Mutating an antibody Fv against bacterial ribonuclease Z

The target, ribonuclease Z or possibly one domain of it: MIVKKGANYTLIKPKAKDFDTFLAEFDALYKGLNQTNLILDLSKITNNSAKNINQLLPMLKQSKLLKKSFIVVAQAINIESISNQITCTPTLLEAKDILEMEMIERDLGF

The starting Fv: VH: EVQLQQPGPVLVKPGASVRMSCKASGYLLSRVYINWVKQSHGKSLEWIGIIIPKNGETKYNQKFKGKATLTVDTSSSTAYMELNSLTSEDSAVYYCTRMQIRRGGEVPMDYWGQGTSVTVSS VL: DVVLTQTPLSLPVNIGDQASISCKSTKSLKGEFVSDFLDWYLQKPGQSPQLLIYLASKRDSGVPDRFSGSGSGTDFTLKISRVEAEDLGVYYCFQYLGIFTFGSGTKLEIK

A model of the two together, with the target as the first chain:
Amino acid sequence: MIVKKGANYTLIKPKAKDFDTFLAEFDALYKGLNQTNLILDLSKITNNSAKNINQLLPMLKQSKLLKKSFIVVAQAINIESISNQITCTPTLLEAKDILEMEMIERDLGF
Amino acid sequence: EVQLQQPGPVLVKPGASVRMSCKASGYLLSRVYINWVKQSHGKSLEWIGIIIPKNGETKYNQKFKGKATLTVDTSSSTAYMELNSLTSEDSAVYYCTRMQIRRGGEVPMDYWGQGTSVTVSS
Amino acid sequence: DVVLTQTPLSLPVNIGDQASISCKSTKSLKGEFVSDFLDWYLQKPGQSPQLLIYLASKRDSGVPDRFSGSGSGTDFTLKISRVEAEDLGVYYCFQYLGIFTFGSGTKLEIK
């Protein structure tokens, strides 16, 4: 997977097109990444499903405990079946906007 | 243009409760926060608390925990504050004000209601 | 909680004078977003407060350029380069990092 550092986040992009292959690699590296805000750009994964995206929930919960954002970029087929705890957006531009909002909300004390 | 409409002056007895409204002249958006502010006559401004209309989440100044309760009705674009167990110390003007996240991370209180004057008479 | 100390509490001026108001915070107002979470408000007699300056130094739309904000971290200043009659009233600093707080206010009034 590709790991690219931005000013306020680490951008994660799969090299694989298969979600299970990506998840195995990401899970192995997550503890080294969880001290930053994370944007996971899964737009090139071909089998994005609500079931697959919901498997990210344990790592998202850990990032929340660490006061770090965890935002998924994907063209979700059924957004209503994704856990309401997961922030999933269709574009990287929207993910960056949401990250900014979450940083501000944490500073407001939320 | 957004306006925050608050009711006119109210006179209440000690020990009663009062619920005051703050009606937006438009749709409450998902990036909006409503603050409430107290100003006793001739005194400075005191922040009471904030509510997120999207989910009803609130945060209070510790001084007002148990005194003030903030709610929102998104279908009517109206925020409410209830003050309980009123005393003469609660006599003040109460403002609602809107915070909106702008691009660039700006969150100013740029729209204020005209204030509701509450008088608690013995 | 954060305490904002404004000085002076009363500032008598003549029209055309320069005015300077200080706001000091007991804690740094820089957040994760790295901006200073401090705004300035003016309350004219008989009116609701109105925004002047946000994020320490940025003027709100329609605010004249004779108003300027400066400072960072814990020390902030509002300056009026040439006071006009419409500038009279009470000035408040306000911080919104965590639990929100107003300063005690500075009354700008004619000598």

The site lay mainly on the target's last helix, where acidic Asp97, Glu100, Glu105 and Asp107 mixed with hydrophobic Met101, Met103, Ile104 and Leu108, followed by Gly109 and Phe110 in a short tail. Antibody residues are marked VH or VL and numbered sequentially along each chain; unmarked residues are the target's. All structures and binding outcomes were computed predictions, with no experiment behind them. Each step was compared with the working design, the best Fv up to that point.

1. VH p.Tyr33Arg and VL p.Glu32Arg were introduced together. The tyrosine had hydrogen-bonded to Glu105 and touched Leu108; the glutamate had engaged Asn37, Met103 and Arg106, with a backbone bond to Asp107. The predicted effect on binding: probably a wash, so neither was kept. The arginines paired with Glu105 and Asp107 respectively, but the Fv shifted and lost hydrogen bonds elsewhere, perhaps cancelling the gain.

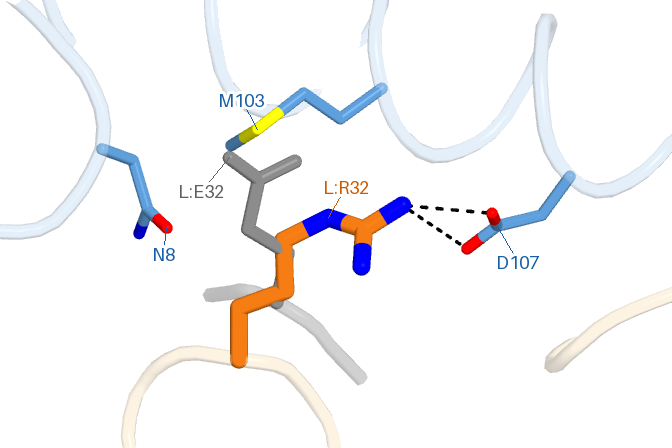
VL p.Glu32Arg near Asn8, Met103 and Asp107, with the old binder overlaid on the new pose, the old side chain gray, the new orange and target residues blue. Each close-up shows one of several predicted models, with close polar atoms joined by dashes; the text follows the consensus of the predictions, so the two can differ.

2. VL p.Tyr96Ser removed a CDR-L3 ring that rested against Leu108. Of the working design and the variant, the better predicted binder was by far the working design. The variant could not be placed reliably on the target, suggesting that the ring helped shape the surface around Leu108.

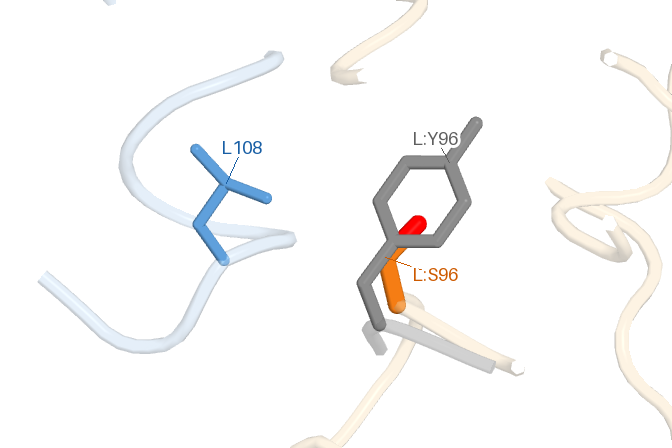
VL p.Tyr96Ser beside Leu108, with the variant overlaid on the earlier pose.

3. VH p.Lys59His came with VL p.Gly31Val. The lysine had bonded to the Leu108 backbone and touched Phe110, while the glycine grazed Asp107. Once both were introduced, the predicted interaction weakened greatly. No dependable complex emerged to show which mutation was responsible.

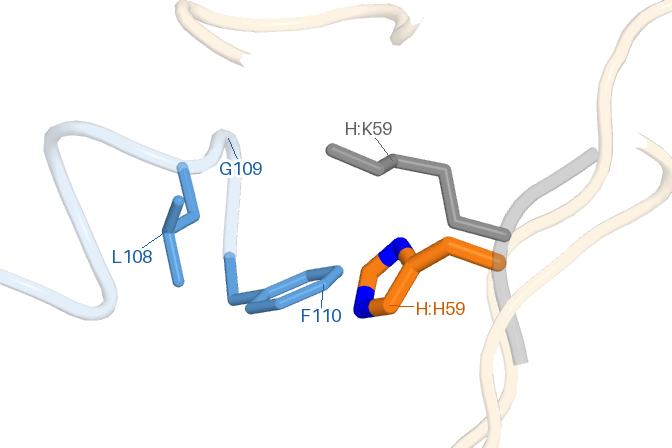
VH p.Lys59His beside Leu108, Gly109 and Phe110.

4. VL p.Tyr96Ser, next to Leu108, was joined by VL p.Gly98Gln, at a glycine bonded backbone to backbone with Asp107. Under this pair, predicted binding was far worse. No trustworthy placement was found, and the serine alone could account for that.

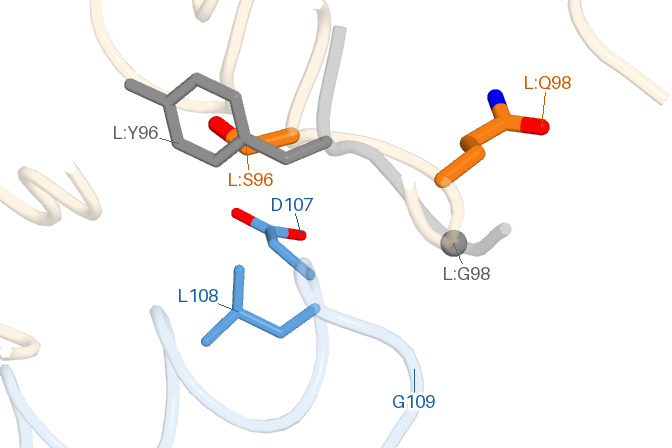
VL p.Gly98Gln and VL p.Tyr96Ser near Asp107, Leu108 and Gly109, overlaid on the earlier pose.

5. VL p.Phe33Met changed a CDR-L1 residue lying across Glu100, Met103 and Ile104. So mutated, the Fv was expected to bind more strongly, and it became the working design. Methionine kept the same neighbors and the backbone bond to Asp107. The contacts therefore left the gain unexplained, though a flexible chain may have fitted the helix better than a rigid ring.

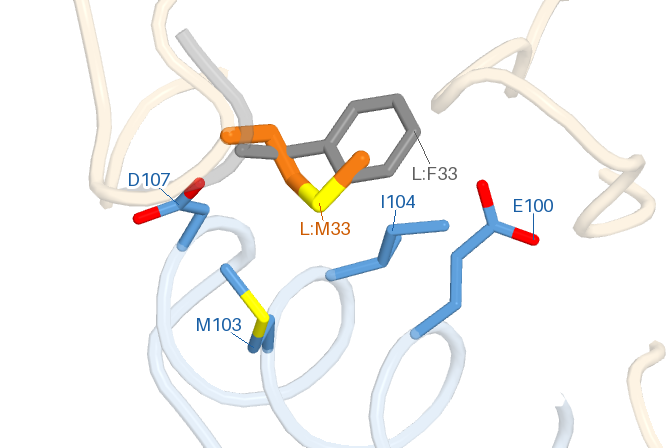
VL p.Phe33Met against Glu100, Met103, Ile104 and Asp107.

6. VH p.Ile52Lys and VH p.Ile101Leu altered residues touching Phe110 and Ile104, respectively. The modelled effect: probably no change, and the working design stayed. The lysine added a salt bridge to Glu105 and the leucine reached Met101 too. An added salt bridge can yield little, because charges must shed water to pair.

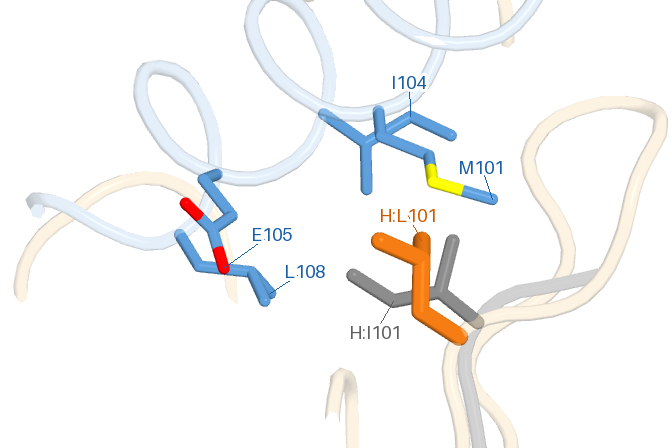
VH p.Ile101Leu among Met101, Ile104, Glu105 and Leu108.

7. VH p.Glu57Met, beside Phe110, accompanied VL p.Glu32Tyr, at the glutamate paired with Arg106. Between variant and working design, the working design was the better predicted binder. Methionine still touched Phe110, and tyrosine reached Asn8, Met103, Ile104 and Asp107. However, the Fv moved, breaking the bond from VH Lys59 to Leu108 and the salt bridge from VH Arg103 to Asp97, losses that may have outweighed the new contacts.

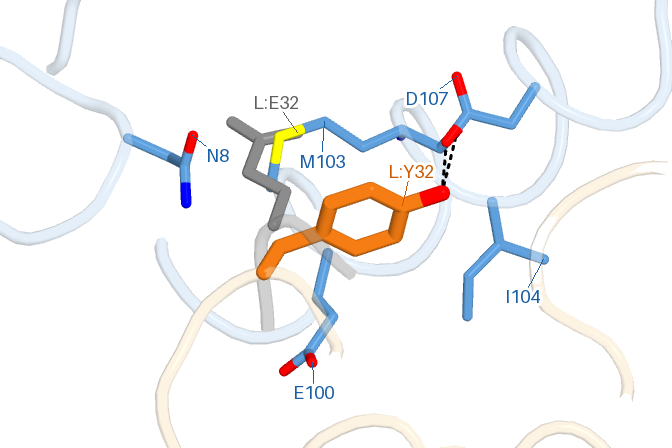
VL p.Glu32Tyr near Asn8, Met103, Ile104 and Asp107, with the old binder overlaid on the new pose.

8. VH p.Tyr33Phe removed the hydroxyl from a residue bonded to Glu105, and VL p.Tyr96Arg replaced a ring now only brushing Asp107 and Leu108. With both in place, the computed interaction weakened sharply. No reliable structure resulted; the lost hydrogen bond and a charge near Leu108 were both plausible causes.

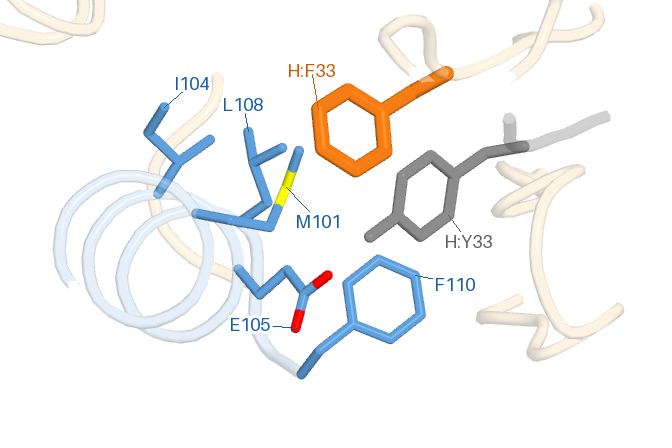
VH p.Tyr33Phe near Glu105, Leu108 and Phe110.

9. VL p.Glu32Ser removed an acid close to Asp107, and VL p.Phe37Tyr added a hydroxyl to a ring touching that aspartate. Predicted binding was essentially unaffected, and the pair was set aside. Both new side chains hydrogen-bonded to Asp107, but VL Met33 lost its hold on Ile104 and Asp107, possibly an even trade.

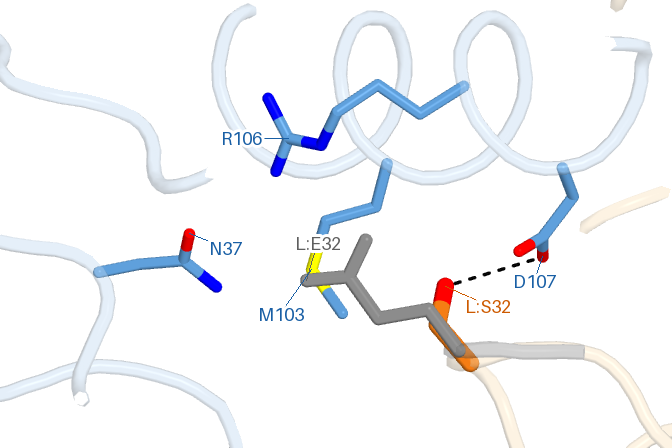
VL p.Glu32Ser with Asn37, Met103, Arg106 and Asp107.

10. VH p.Glu57Met was tried alone at its Phe110 contact. This Fv was expected to bind about as strongly, and was not adopted. Methionine preserved the contact, suggesting that the charge mattered little here and that the loss in step 7 involved VL Tyr32.

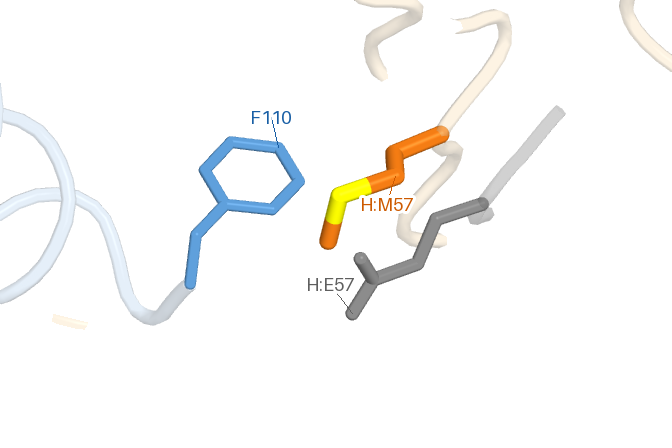
VH p.Glu57Met beside Phe110.

11. VH p.Lys54Arg, at a CDR-H2 position without a lasting target contact, was combined with VL p.Phe37Tyr, against Asp107. The predicted result: a probable improvement, and both entered the working design. Arginine formed a salt bridge with Glu105, and tyrosine hydrogen-bonded to Asp107. Both suited an acidic helix, though neither was tested alone.

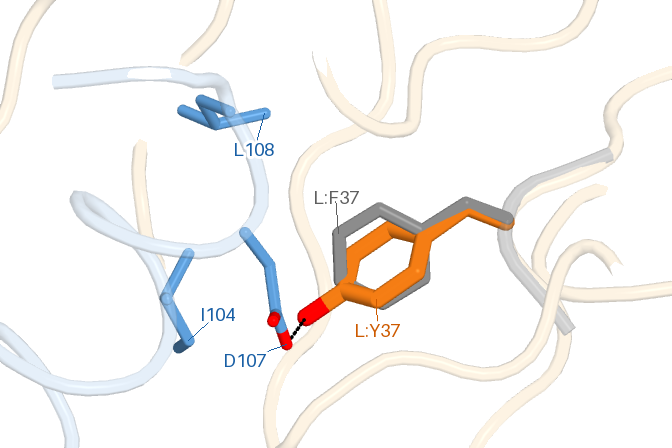
VL p.Phe37Tyr near Ile104, Asp107 and Leu108.

12. VH p.Ile52Lys by itself replaced an isoleucine resting on Phe110. Of the variant and the working design, neither was the better predicted binder, so the isoleucine stayed. Lysine exchanged Phe110 for a salt bridge to Glu105, apparently for no net benefit.

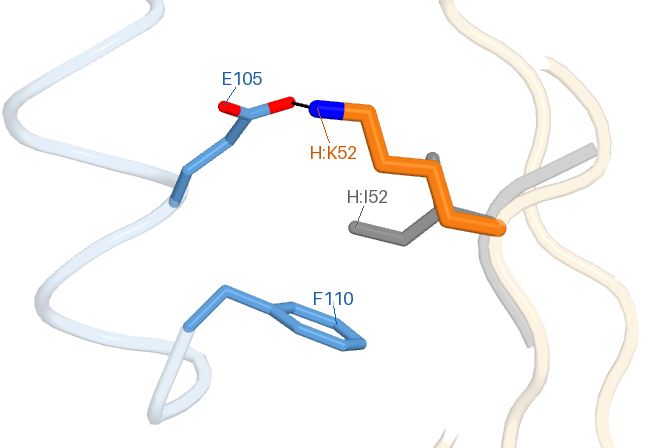
VH p.Ile52Lys with Glu105 and Phe110.

13. VH p.Arg31Gly removed a side chain lying on Met101, while VL p.Glu32Asn replaced the partner of Asn37 and Arg106. Once these were introduced, the modelled interaction weakened. Asparagine hydrogen-bonded to Asp107 but gave up those partners, and glycine no longer reached Met101. Either loss could have mattered.

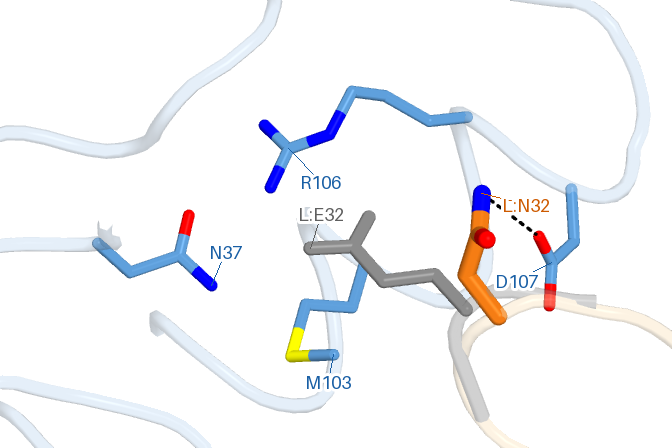
VL p.Glu32Asn with Asn37, Met103, Arg106 and Asp107.

14. VH p.Ile101Leu, over Met101 and Ile104, was paired with VL p.Glu32Ser, at the glutamate beside Arg106 and Asp107. Under these mutations predicted binding was better, and both were carried forward. Leucine kept the hydrophobic contacts, serine replaced a like-charge encounter with a hydrogen bond to Asp107, and VH Arg54 gained Met101. Each mutation had earlier been part of a neutral pair, so the benefit probably depended on context.

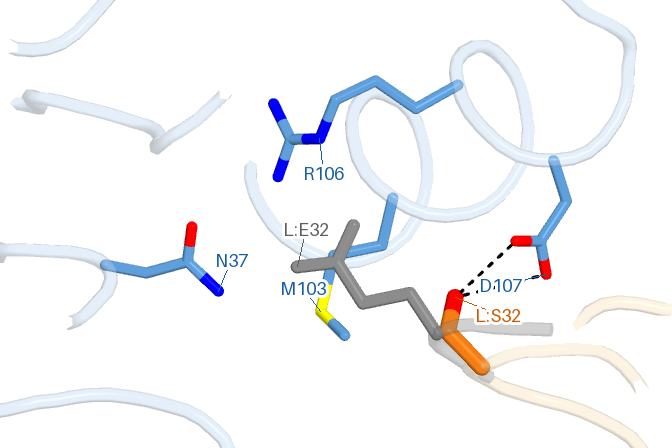
VL p.Glu32Ser near Asn37, Met103, Arg106 and Asp107.

15. VL p.Tyr96Ser and VL p.Leu97His changed neighbors, the first skimming Asp107 and Leu108, the second lying against Asp107. So mutated, the Fv was expected to bind far less strongly. Both positions kept their contacts, while Leu108 lost VH Tyr33 and met VH Val107. That small rearrangement did not readily explain so large a drop.

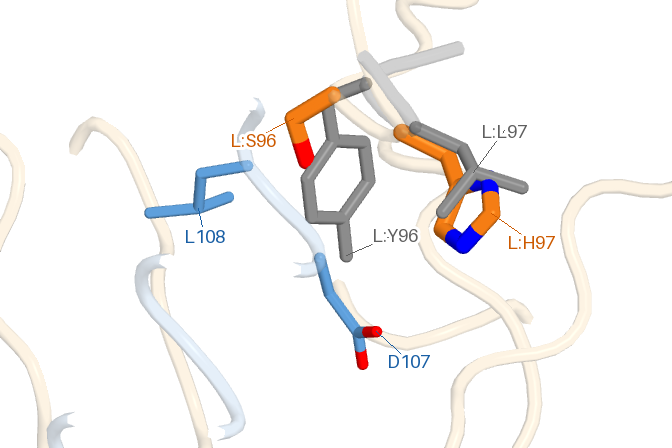
VL p.Tyr96Ser and VL p.Leu97His beside Asp107 and Leu108.

16. VL p.Tyr96Ser was made alone, at the same glancing contact with Asp107 and Leu108. The computed effect: a probable impairment. Serine still brushed both, but VH Tyr33 again lost Leu108, hinting that the VL ring supported the site indirectly. The steeper fall in step 15 suggested an added cost from the histidine.

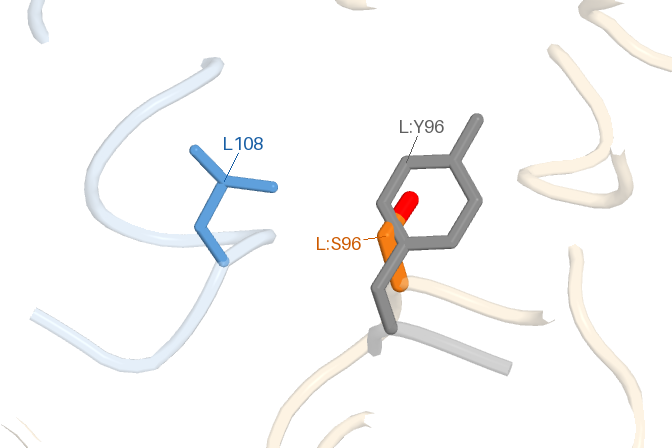
VL p.Tyr96Ser beside Leu108.

17. VH p.Ile52Lys, on Phe110, accompanied VL p.Tyr96Ser, at the edge of Leu108. Of the two Fvs, the better predicted binder was the working design. Lysine kept Phe110 and paired with Glu105, but VH Arg54 lost Met101 and VL Met33 lost Ile104. Given the single mutations in steps 12 and 16, serine was the likelier cause.

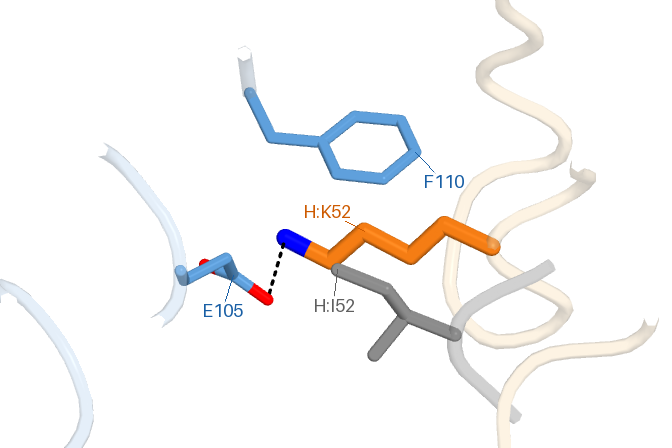
VH p.Ile52Lys near Glu105 and Phe110.

The best design overall came from step 14 and carried VH p.Lys54Arg, VH p.Ile101Leu, VL p.Glu32Ser, VL p.Phe33Met and VL p.Phe37Tyr. It was predicted to bind far better than the starting Fv, with moderate confidence in the modelled interface.

Its sequence: VH: EVQLQQPGPVLVKPGASVRMSCKASGYLLSRVYINWVKQSHGKSLEWIGIIIPRNGETKYNQKFKGKATLTVDTSSSTAYMELNSLTSEDSAVYYCTRMQLRRGGEVPMDYWGQGTSVTVSS VL: DVVLTQTPLSLPVNIGDQASISCKSTKSLKGSMVSDYLDWYLQKPGQSPQLLIYLASKRDSGVPDRFSGSGSGTDFTLKISRVEAEDLGVYYCFQYLGIFTFGSGTKLEIK

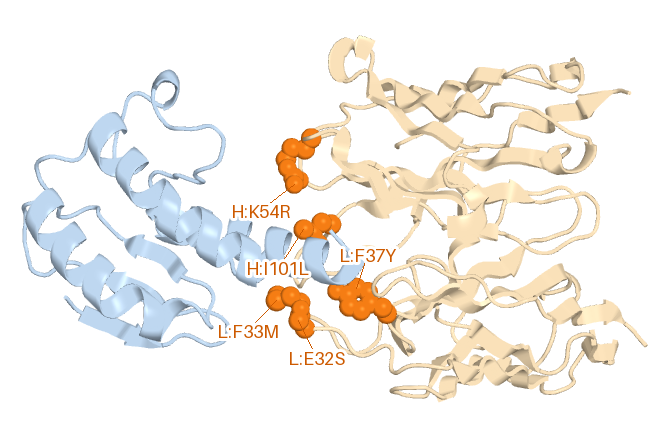
The final complex, with the target pale blue, the Fv pale orange and side chains that differ from the start as orange spheres.

The predictions favored hydrophobic cover along the helix: methionine at VL 33 on Met103 and Ile104, the only gain traced to a single mutation, and an aliphatic residue at VH 101 on Met101 and Ile104. VH Tyr33 and VL Phe100 held Leu108, while CDR-H2 surrounded Phe110 and tolerated lysine at VH 52 or methionine at VH 57 without benefit.

They also favored polar partners for the helix's acids. VH Tyr33 and VH Arg54 served Glu105, while Asp107 took neutral hydroxyls from VL Ser32 and VL Tyr37 and a backbone bond from VL Gly98. The clearest thing to avoid was replacing VL Tyr96, however slight its direct contact looked. A bulky ring at VL 32 and histidine at VL 97 also appeared unfavorable, and extra salt bridges alone did not ensure better predicted binding.